# Refining a Minibinder Against a CBS Domain Protein

The binder covers a largely helical surface of a CBS domain-containing protein from Actinomycetota, where nonpolar patches lie among charged side chains, many of them arginines. The starting design is an 86-residue minibinder that meets this surface with its first and third helices.

Target sequence: MPFMLAAMATLGEVMTKDVLSVEPSDTIGEAAEKMTSHGVGAVVVSDFGRMIGIFTERDLMRAVAGRVHSSEARVREWMTPDPVTMTEDASVEEAGETMIERGFRHIPVVAGERAVGIVSIRDVAEWRLKER

Starting binder sequence: QERKELLLLEYLEFAIKRDEKAFKIKNAWLKKQKEEEGDGDEFEEEFEELFGEEFDENITEDDLSEFAEEYLEDEEKFFKDFKKAQ

Backbone model:
């Protein structure tokens, strides 16, 4: 049964390693453009190489609902600060459980204060389905 | 075991629908922002190339605000019901 194999899989093995980031002073429009052009639902917010937040499509929806103009709003104002993170050696199962329990769809994967990847609920699910 | 897999599948289904809706709202919003700057025609071509969908020129900023509010309300309702099922 591939259950044990899936439980042993780590975030380092399944995460998106090409971490897309923005700076806290970038506009939410610039962040949204980056998400669209790269086909992702979240970007890391980094300040001097240190991850300080994550900016997601949910965060963007809050701004759109409020009729916020893209050029007047900064990522720092609208981001999710101090997100839950995990490390490369954490299990895929743990990441999925955390996402479900806490109600989010992305977790930054960090080495120290630096983001080295992002894992999504789709990554978790695709790994589980592939192991079947 | 089976319960954990059912929760994962249910959450995944929700996430896919949320991603699809958010993608459309985001890109329509970006188009509207560009139109205000005079760049709308260029973005429309990029949108169609990237996503294979025509941009609906009749969507207003008020419409987008309402769509985003619905998006957020639907997500809140899902988690309220989803947490009760746990």
């Amino acid at each position: 049964m591939p259950f044990m194999l899936a439980a042993m899989a780590t975030l380092g093995e399944v995460m998106t390693k090409d971490v897309l980031s923005v700076e806290p002073s970038d506009t939410i429009g610039e962040a949204a453009e980056k998400m669209t052009s790269h086909g992702v639902g979240a970007v890391v917010v980094s300040d001097f190489g240190r991850m300080i937040g994550i900016f997601t499509e949910r965060d963007l929806m809050r701004a759109v609902a409020g009729r916020v103009h893209s050029s007047e709003a900064r990522v720092r104002e609208w981001m999710t600060p101090d997100p839950v993170t995990m490390t490369e050696d954490a299990s895929v199962e743990e990441a999925g459980e955390t996402m479900i329990e806490r109600g989010f769809r992305h977790i930054p994967v960090v080495a120290g204060e630096r983001a080295v990847g992002i894992v999504s609920i789709r990554d978790v699910a695709e790994w589980r389905l592939k192991e079947r | 075991q089976e319960r954990k897999e059912l929760l994962l599948l249910e959450y995944l289904e929700f996430a896919i629908k949320r991603d699809e809706k958010a993608f459309k709202i985001k890109n329509a919003w970006l188009k509207k922002q560009k139109e205000e700057e005079g760049d709308g025609d260029e973005f429309e071509e990029e949108f169609e190339e990237l996503f294979g969908e025509e941009f609906d020129e009749n969507i207003t900023e008020d419409d987008l605000s309402e769509f985003a509010e619905e998006y957020l309300e639907d997500e809140e309702k899902f988690f309220k019901d989803f947490k009760k099922a746990q």

All structures and outcomes here are computed, and none has been checked by experiment. Each mutant is made from the baseline, the best design so far, and compared with it. Changes always refer to binder residues.

## 1. I16E/F23K/N27I

This mutant performs on a par with the baseline in silico and is not retained. All three changes lie in helix 1. Glu16 keeps isoleucine's packing on target Arg122 and adds a salt bridge, while Ile27 still rests on target Thr36 but loses asparagine's hydrogen bond. Position 23 only grazes target Glu57 with either side chain. Gain and loss may cancel.

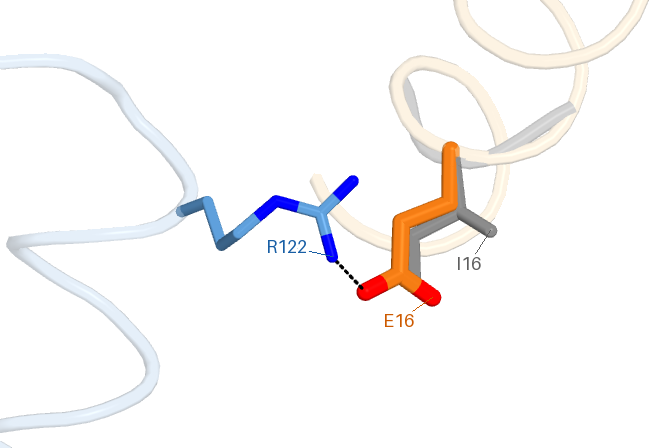
I16E beside target Arg122, with the old side chain gray, the new one orange and the target blue. Dashes in these pictures mark polar contacts in a single prediction; some don't hold up in repeat predictions, and the text doesn't count them.

## 2. A22L/A68L/E75D

The calculation strongly disfavors this mutant, and no reliable bound structure emerges. In the baseline, Ala22 sits against target Glu57, Ala68 against target Met61, Val64 and Ala65, and Glu75 pairs with target Arg58 and Arg105. Leucines may be too bulky for the alanine sites, although no single change can be blamed.

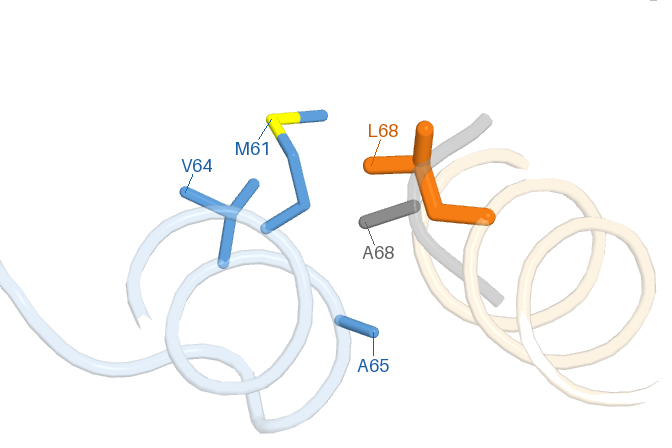
A68L with target Met61, Val64 and Ala65.

## 3. W29N/L30F/F51N

In silico, this mutant underperforms by a wide margin. Trp29 spreads across target Ile28, Gly29, Leu60, Val64 and Ser70, whereas the small, polar Asn29 reaches only Val64. Phe30 largely gives up leucine's packing on target Ala32 and Glu33. Position 51, in helix 2, has no stable target contact either way. Losing the tryptophan's broad nonpolar face is a likely cause, though it is not isolated.

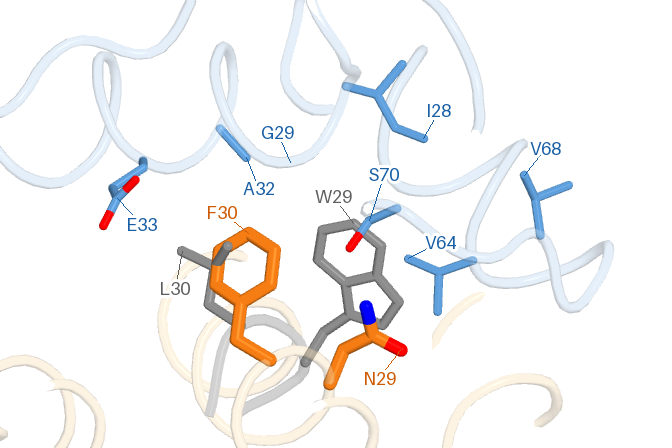
W29N and L30F with target Ile28, Gly29, Ala32, Glu33, Val64 and Ser70.

## 4. K26M/F51M/A68G

This combination is disfavored by the calculation. Lys26 packs on target Ala32, Thr36 and Leu60, hydrogen-bonds to Thr36 and pairs with Glu57. Methionine packs in much the same place but makes neither polar interaction. Gly68, lacking a methyl group, scarcely meets the target's Met61 patch, and Met51 makes no lasting contact. The losses at 26 and 68 could both contribute.

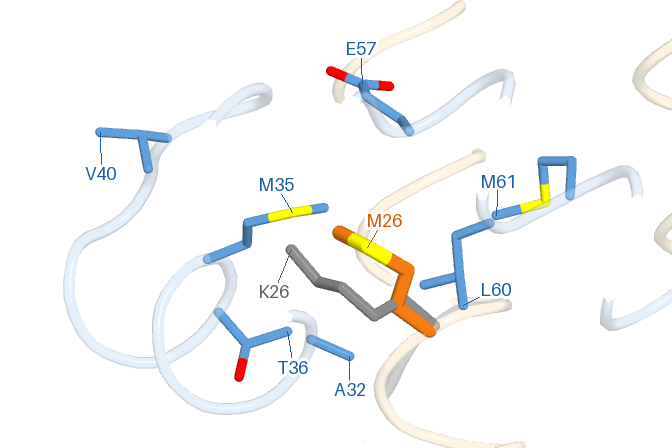
K26M with target Ala32, Met35, Thr36, Glu57 and Leu60.

## 5. A68V

A68V underperforms the baseline in silico. Valine touches the same target residues as alanine, Met61, Val64 and Ala65, but the nearby salt bridge from binder Asp62 to target Arg67 disappears, as does that from binder Asp19 to target Arg105. The branched side chain may nudge helix 3 out of place, and it is also less suited to a helix. Together with the leucine and glycine mutants, this suggests that alanine is the best fit.

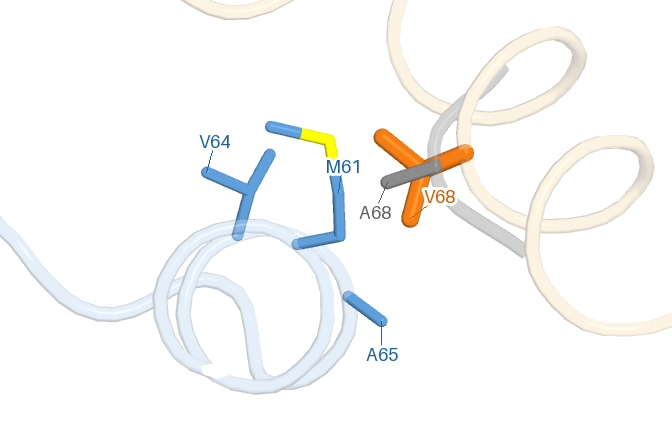
A68V with target Met61, Val64 and Ala65.

## 6. F47Y

The calculation is indifferent to F47Y, so the baseline stands. Phe47 in helix 2 has no persistent target contact, while tyrosine reaches target Thr36 and Ser37. Hydrogen bonds from binder Gln33 and Lys83 lapse elsewhere. An added contact at the rim need not raise predicted affinity.

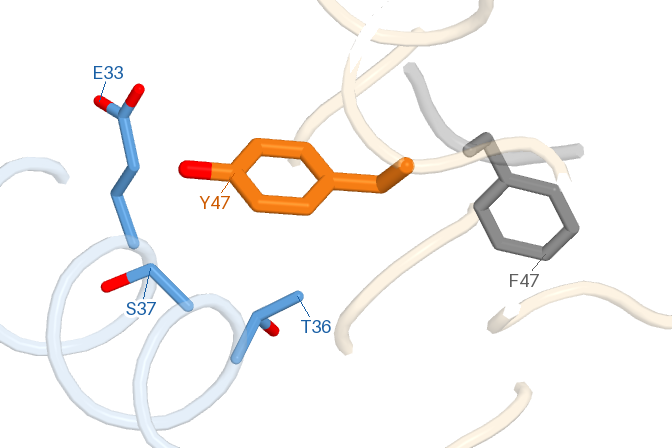
F47Y with target Glu33, Thr36 and Ser37.

## 7. K4I/L64Y/E75D

These changes together are disfavored by the calculation. Ile4 forfeits lysine's salt bridges to target Glu93 and Glu97. Tyr64 packs on target Val64, which leucine only brushes, but neighboring binder Ser65 loses its hold on target Ala65. Asp75 preserves the pairing with target Arg58 and Arg105, so suspicion falls mainly on the other two changes.

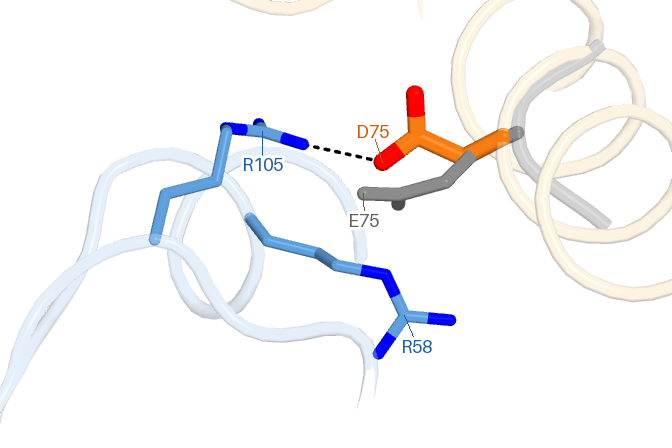
E75D with target Arg58 and Arg105.

## 8. I16E

On its own, I16E matches the baseline in silico and is set aside. It trades packing against target Arg122 for a salt bridge to the same residue. Arginine offers both a hydrocarbon stem and a charged tip, and here the two ways of engaging it appear roughly equivalent.

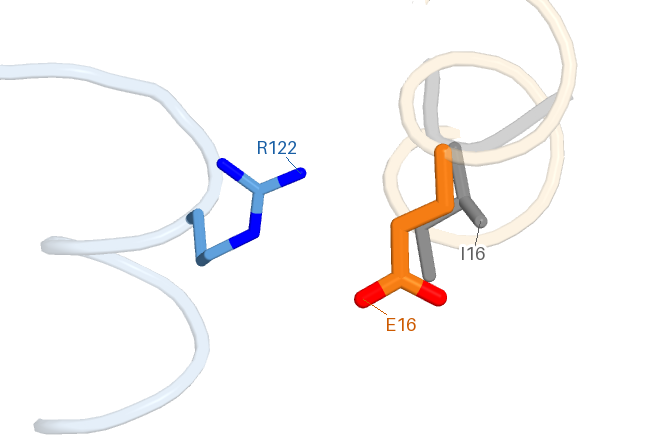
I16E with target Arg122.

## 9. Q33E

Q33E is neither favored nor disfavored by the calculation. Near the end of helix 1, Gln33 hydrogen-bonds to target His69 and to both the side chain and backbone of Ser70. Glutamate keeps the Ser70 side-chain bond and packing, which seems to be enough.

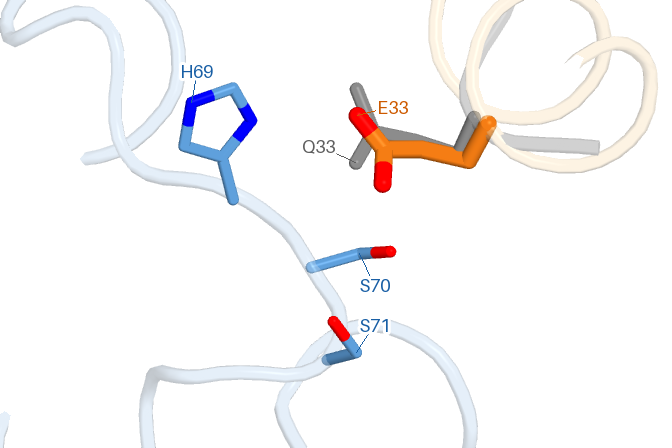
Q33E with target His69, Ser70 and Ser71.

## 10. K4R/E36V/E69K

The mutant draws level with the baseline in silico and is not kept. Arg4 retains the salt bridge to target Glu97 but not to Glu93. Val36 gives up a hydrogen bond to target His69, and Lys69 packs on target Ala65 just as glutamate does, despite the reversed charge. These peripheral positions appear tolerant.

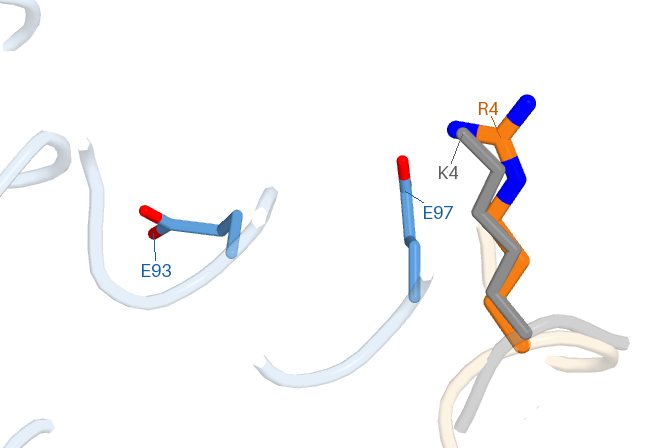
K4R with target Glu93 and Glu97.

## 11. A15S

The calculation finds little to choose between A15S and the baseline, which remains in place. Serine, like alanine, packs on target Arg105 from the middle of helix 1. Its hydroxyl seems to fit but gains no hydrogen bond to the target.

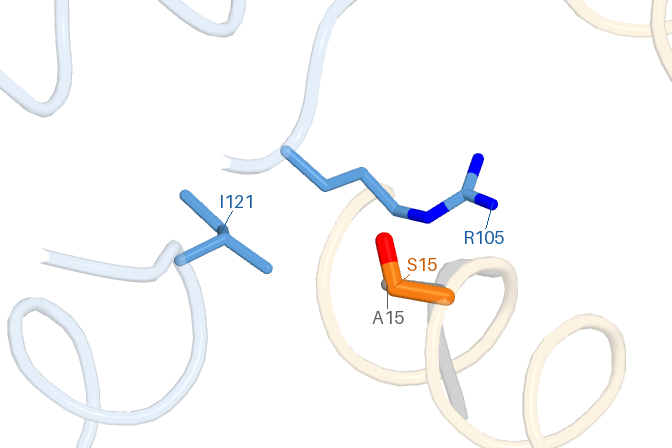
A15S with target Arg105 and Ile121.

## 12. D19H

D19H outperforms the baseline in silico and replaces it. Asp19, in helix 1, forms salt bridges with target Arg105 and Arg122, but also lies close to the like charge of target Glu57. Histidine gives up those bridges and instead packs on Glu57 and hydrogen-bonds to it. Binder Lys26 loses its own bridge to Glu57, while Phe23 gains packing on target Thr36.

Turning a repulsion into a hydrogen bond apparently outweighs the lost ion pairs. A charged residue has to be judged against all its neighbors.

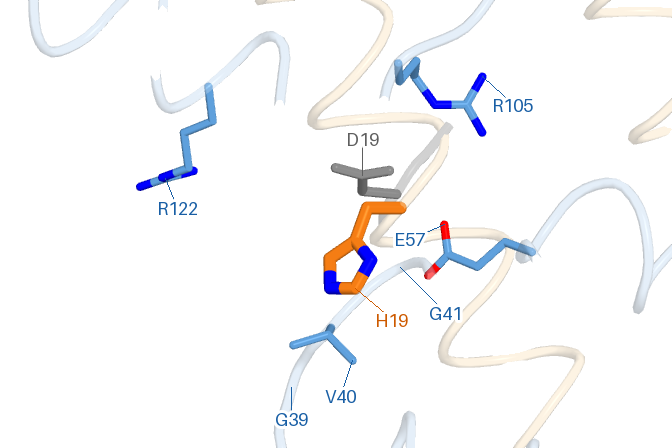
D19H with target Glu57, Arg105 and Arg122.

## 13. I16E/R18M/F79L

The calculation favors this mutant over the His19 baseline, and all three changes are carried forward. Glu16 forms a salt bridge with target Arg122, which Ile16 now hardly reaches. Met18 removes a positive charge beside target Arg105, touching it only lightly, and Leu79 maintains packing on target Gly103. Binder Tyr11 also gains a hydrogen bond to the backbone of target Met99.

I16E alone made no difference earlier, but it may matter more now that Asp19 no longer pairs with Arg122. The credit cannot be divided among the changes.

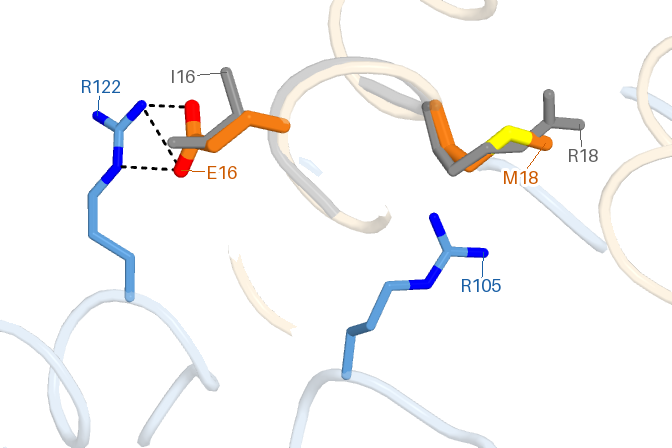
R18M and I16E with target Arg105 and Arg122.

## 14. L8F/K26R/Q33E

Against the new baseline, this mutant is a tie in silico and is not adopted. Phe8 covers the same target patch as leucine: Ile100, Ile121, Val124, Ala125 and Arg128. Arg26 keeps the hydrogen bond to target Thr36 and restores a salt bridge to Glu57, while Glu33 again holds target Ser70. Each replacement preserves its position's main role, which may explain the tie.

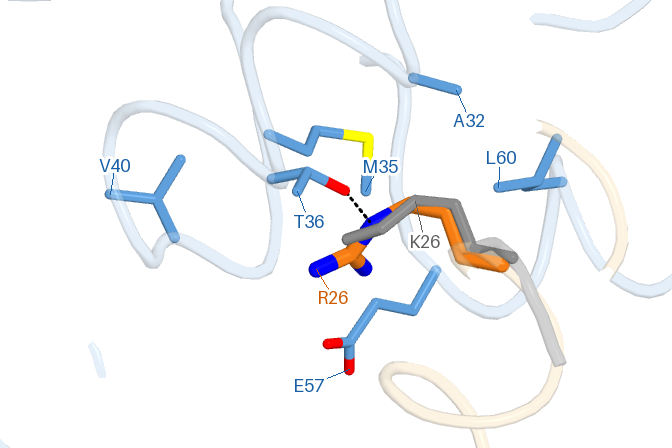
K26R with target Ala32, Met35, Thr36, Glu57 and Leu60.

## 15. K34Q/D62T/E75D

The calculation shows no preference here, and the baseline is unchanged. Gln34 loses lysine's salt bridge to target Glu33, and Thr62 replaces an ion pair with target Arg67 by a hydrogen bond and packing. Asp75 still pairs with target Arg58 and Arg105. Its tolerance here suggests that the earlier setbacks involving E75D came from the accompanying changes.

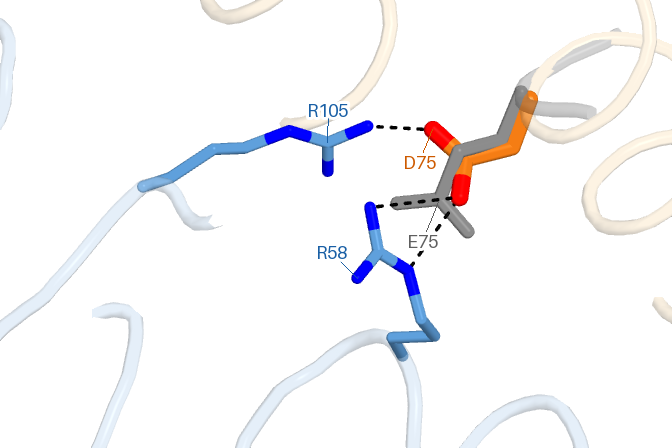
E75D with target Arg58 and Arg105.

## 16. E5S/M18G/I25K

This mutant underperforms severely in silico, yielding no trustworthy complex. In the baseline, Glu5 pairs with target Arg132, Met18 lies at the edge of the interface, and Ile25 packs on target Met61. Serine removes a charge partner, glycine may loosen helix 1, and lysine brings charge to a nonpolar contact. Any of these could be responsible.

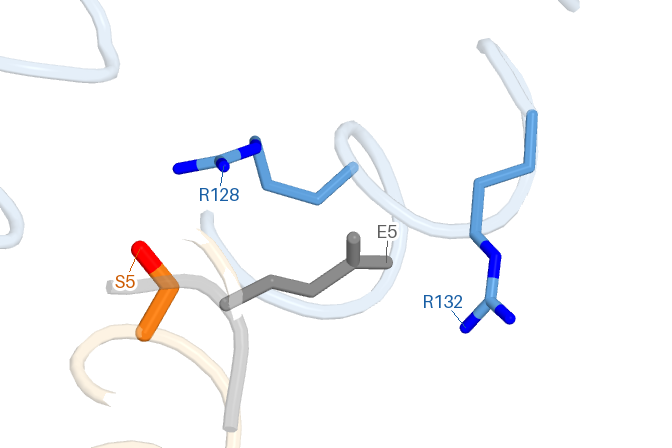
E5S laid onto the baseline's pose, with target Arg128 and Arg132.

## What the target wants from a binder

The best design is mutant 13, which carries I16E/R18M/D19H/F79L. It outperforms the starting design in silico and has a confidently predicted interface.

Final binder sequence: QERKELLLLEYLEFAEKMHEKAFKIKNAWLKKQKEEEGDGDEFEEEFEELFGEEFDENITEDDLSEFAEEYLEDEEKFLKDFKKAQ

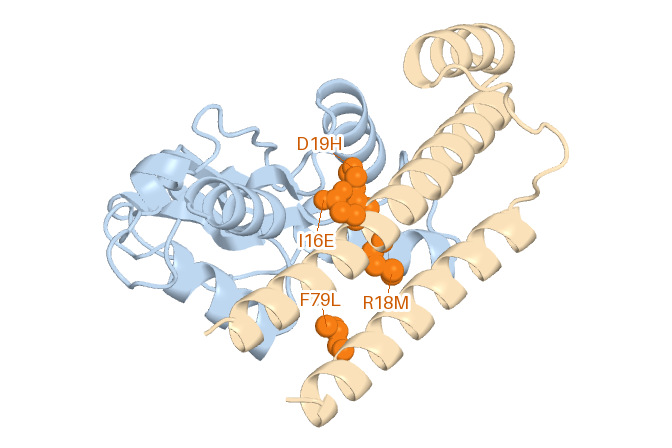
The final complex, with the target pale blue, the binder pale orange and the changed side chains as orange spheres.

The predictions favor nonpolar coverage of two regions. Binder Leu8, Tyr11 and Leu12 cover the target around Ile100 and Ile121, with phenylalanine tolerated at 8. Binder Ile25, Trp29 and Ala68 cover the surface around target Leu60, Met61 and Val64. Position 29 appears to need a large side chain, and position 68 an alanine.

Among the binder's polar positions, the calculations favor histidine over aspartate at 19, facing target Glu57. They are consistent with lysine or arginine at 4 and 26, and with acids at 5, 16 and 75, facing target Arg132, Arg122 and the Arg58/Arg105 pair, respectively. Positions 33, 34, 36, 47, 62 and 69 allow some variation.

The clearest things to avoid are a negative charge at 19 and extra bulk at 68. Evidence from combined changes also argues against leucine at 22, glycine within the contacting helices, charge at 25 and a small polar residue at 29.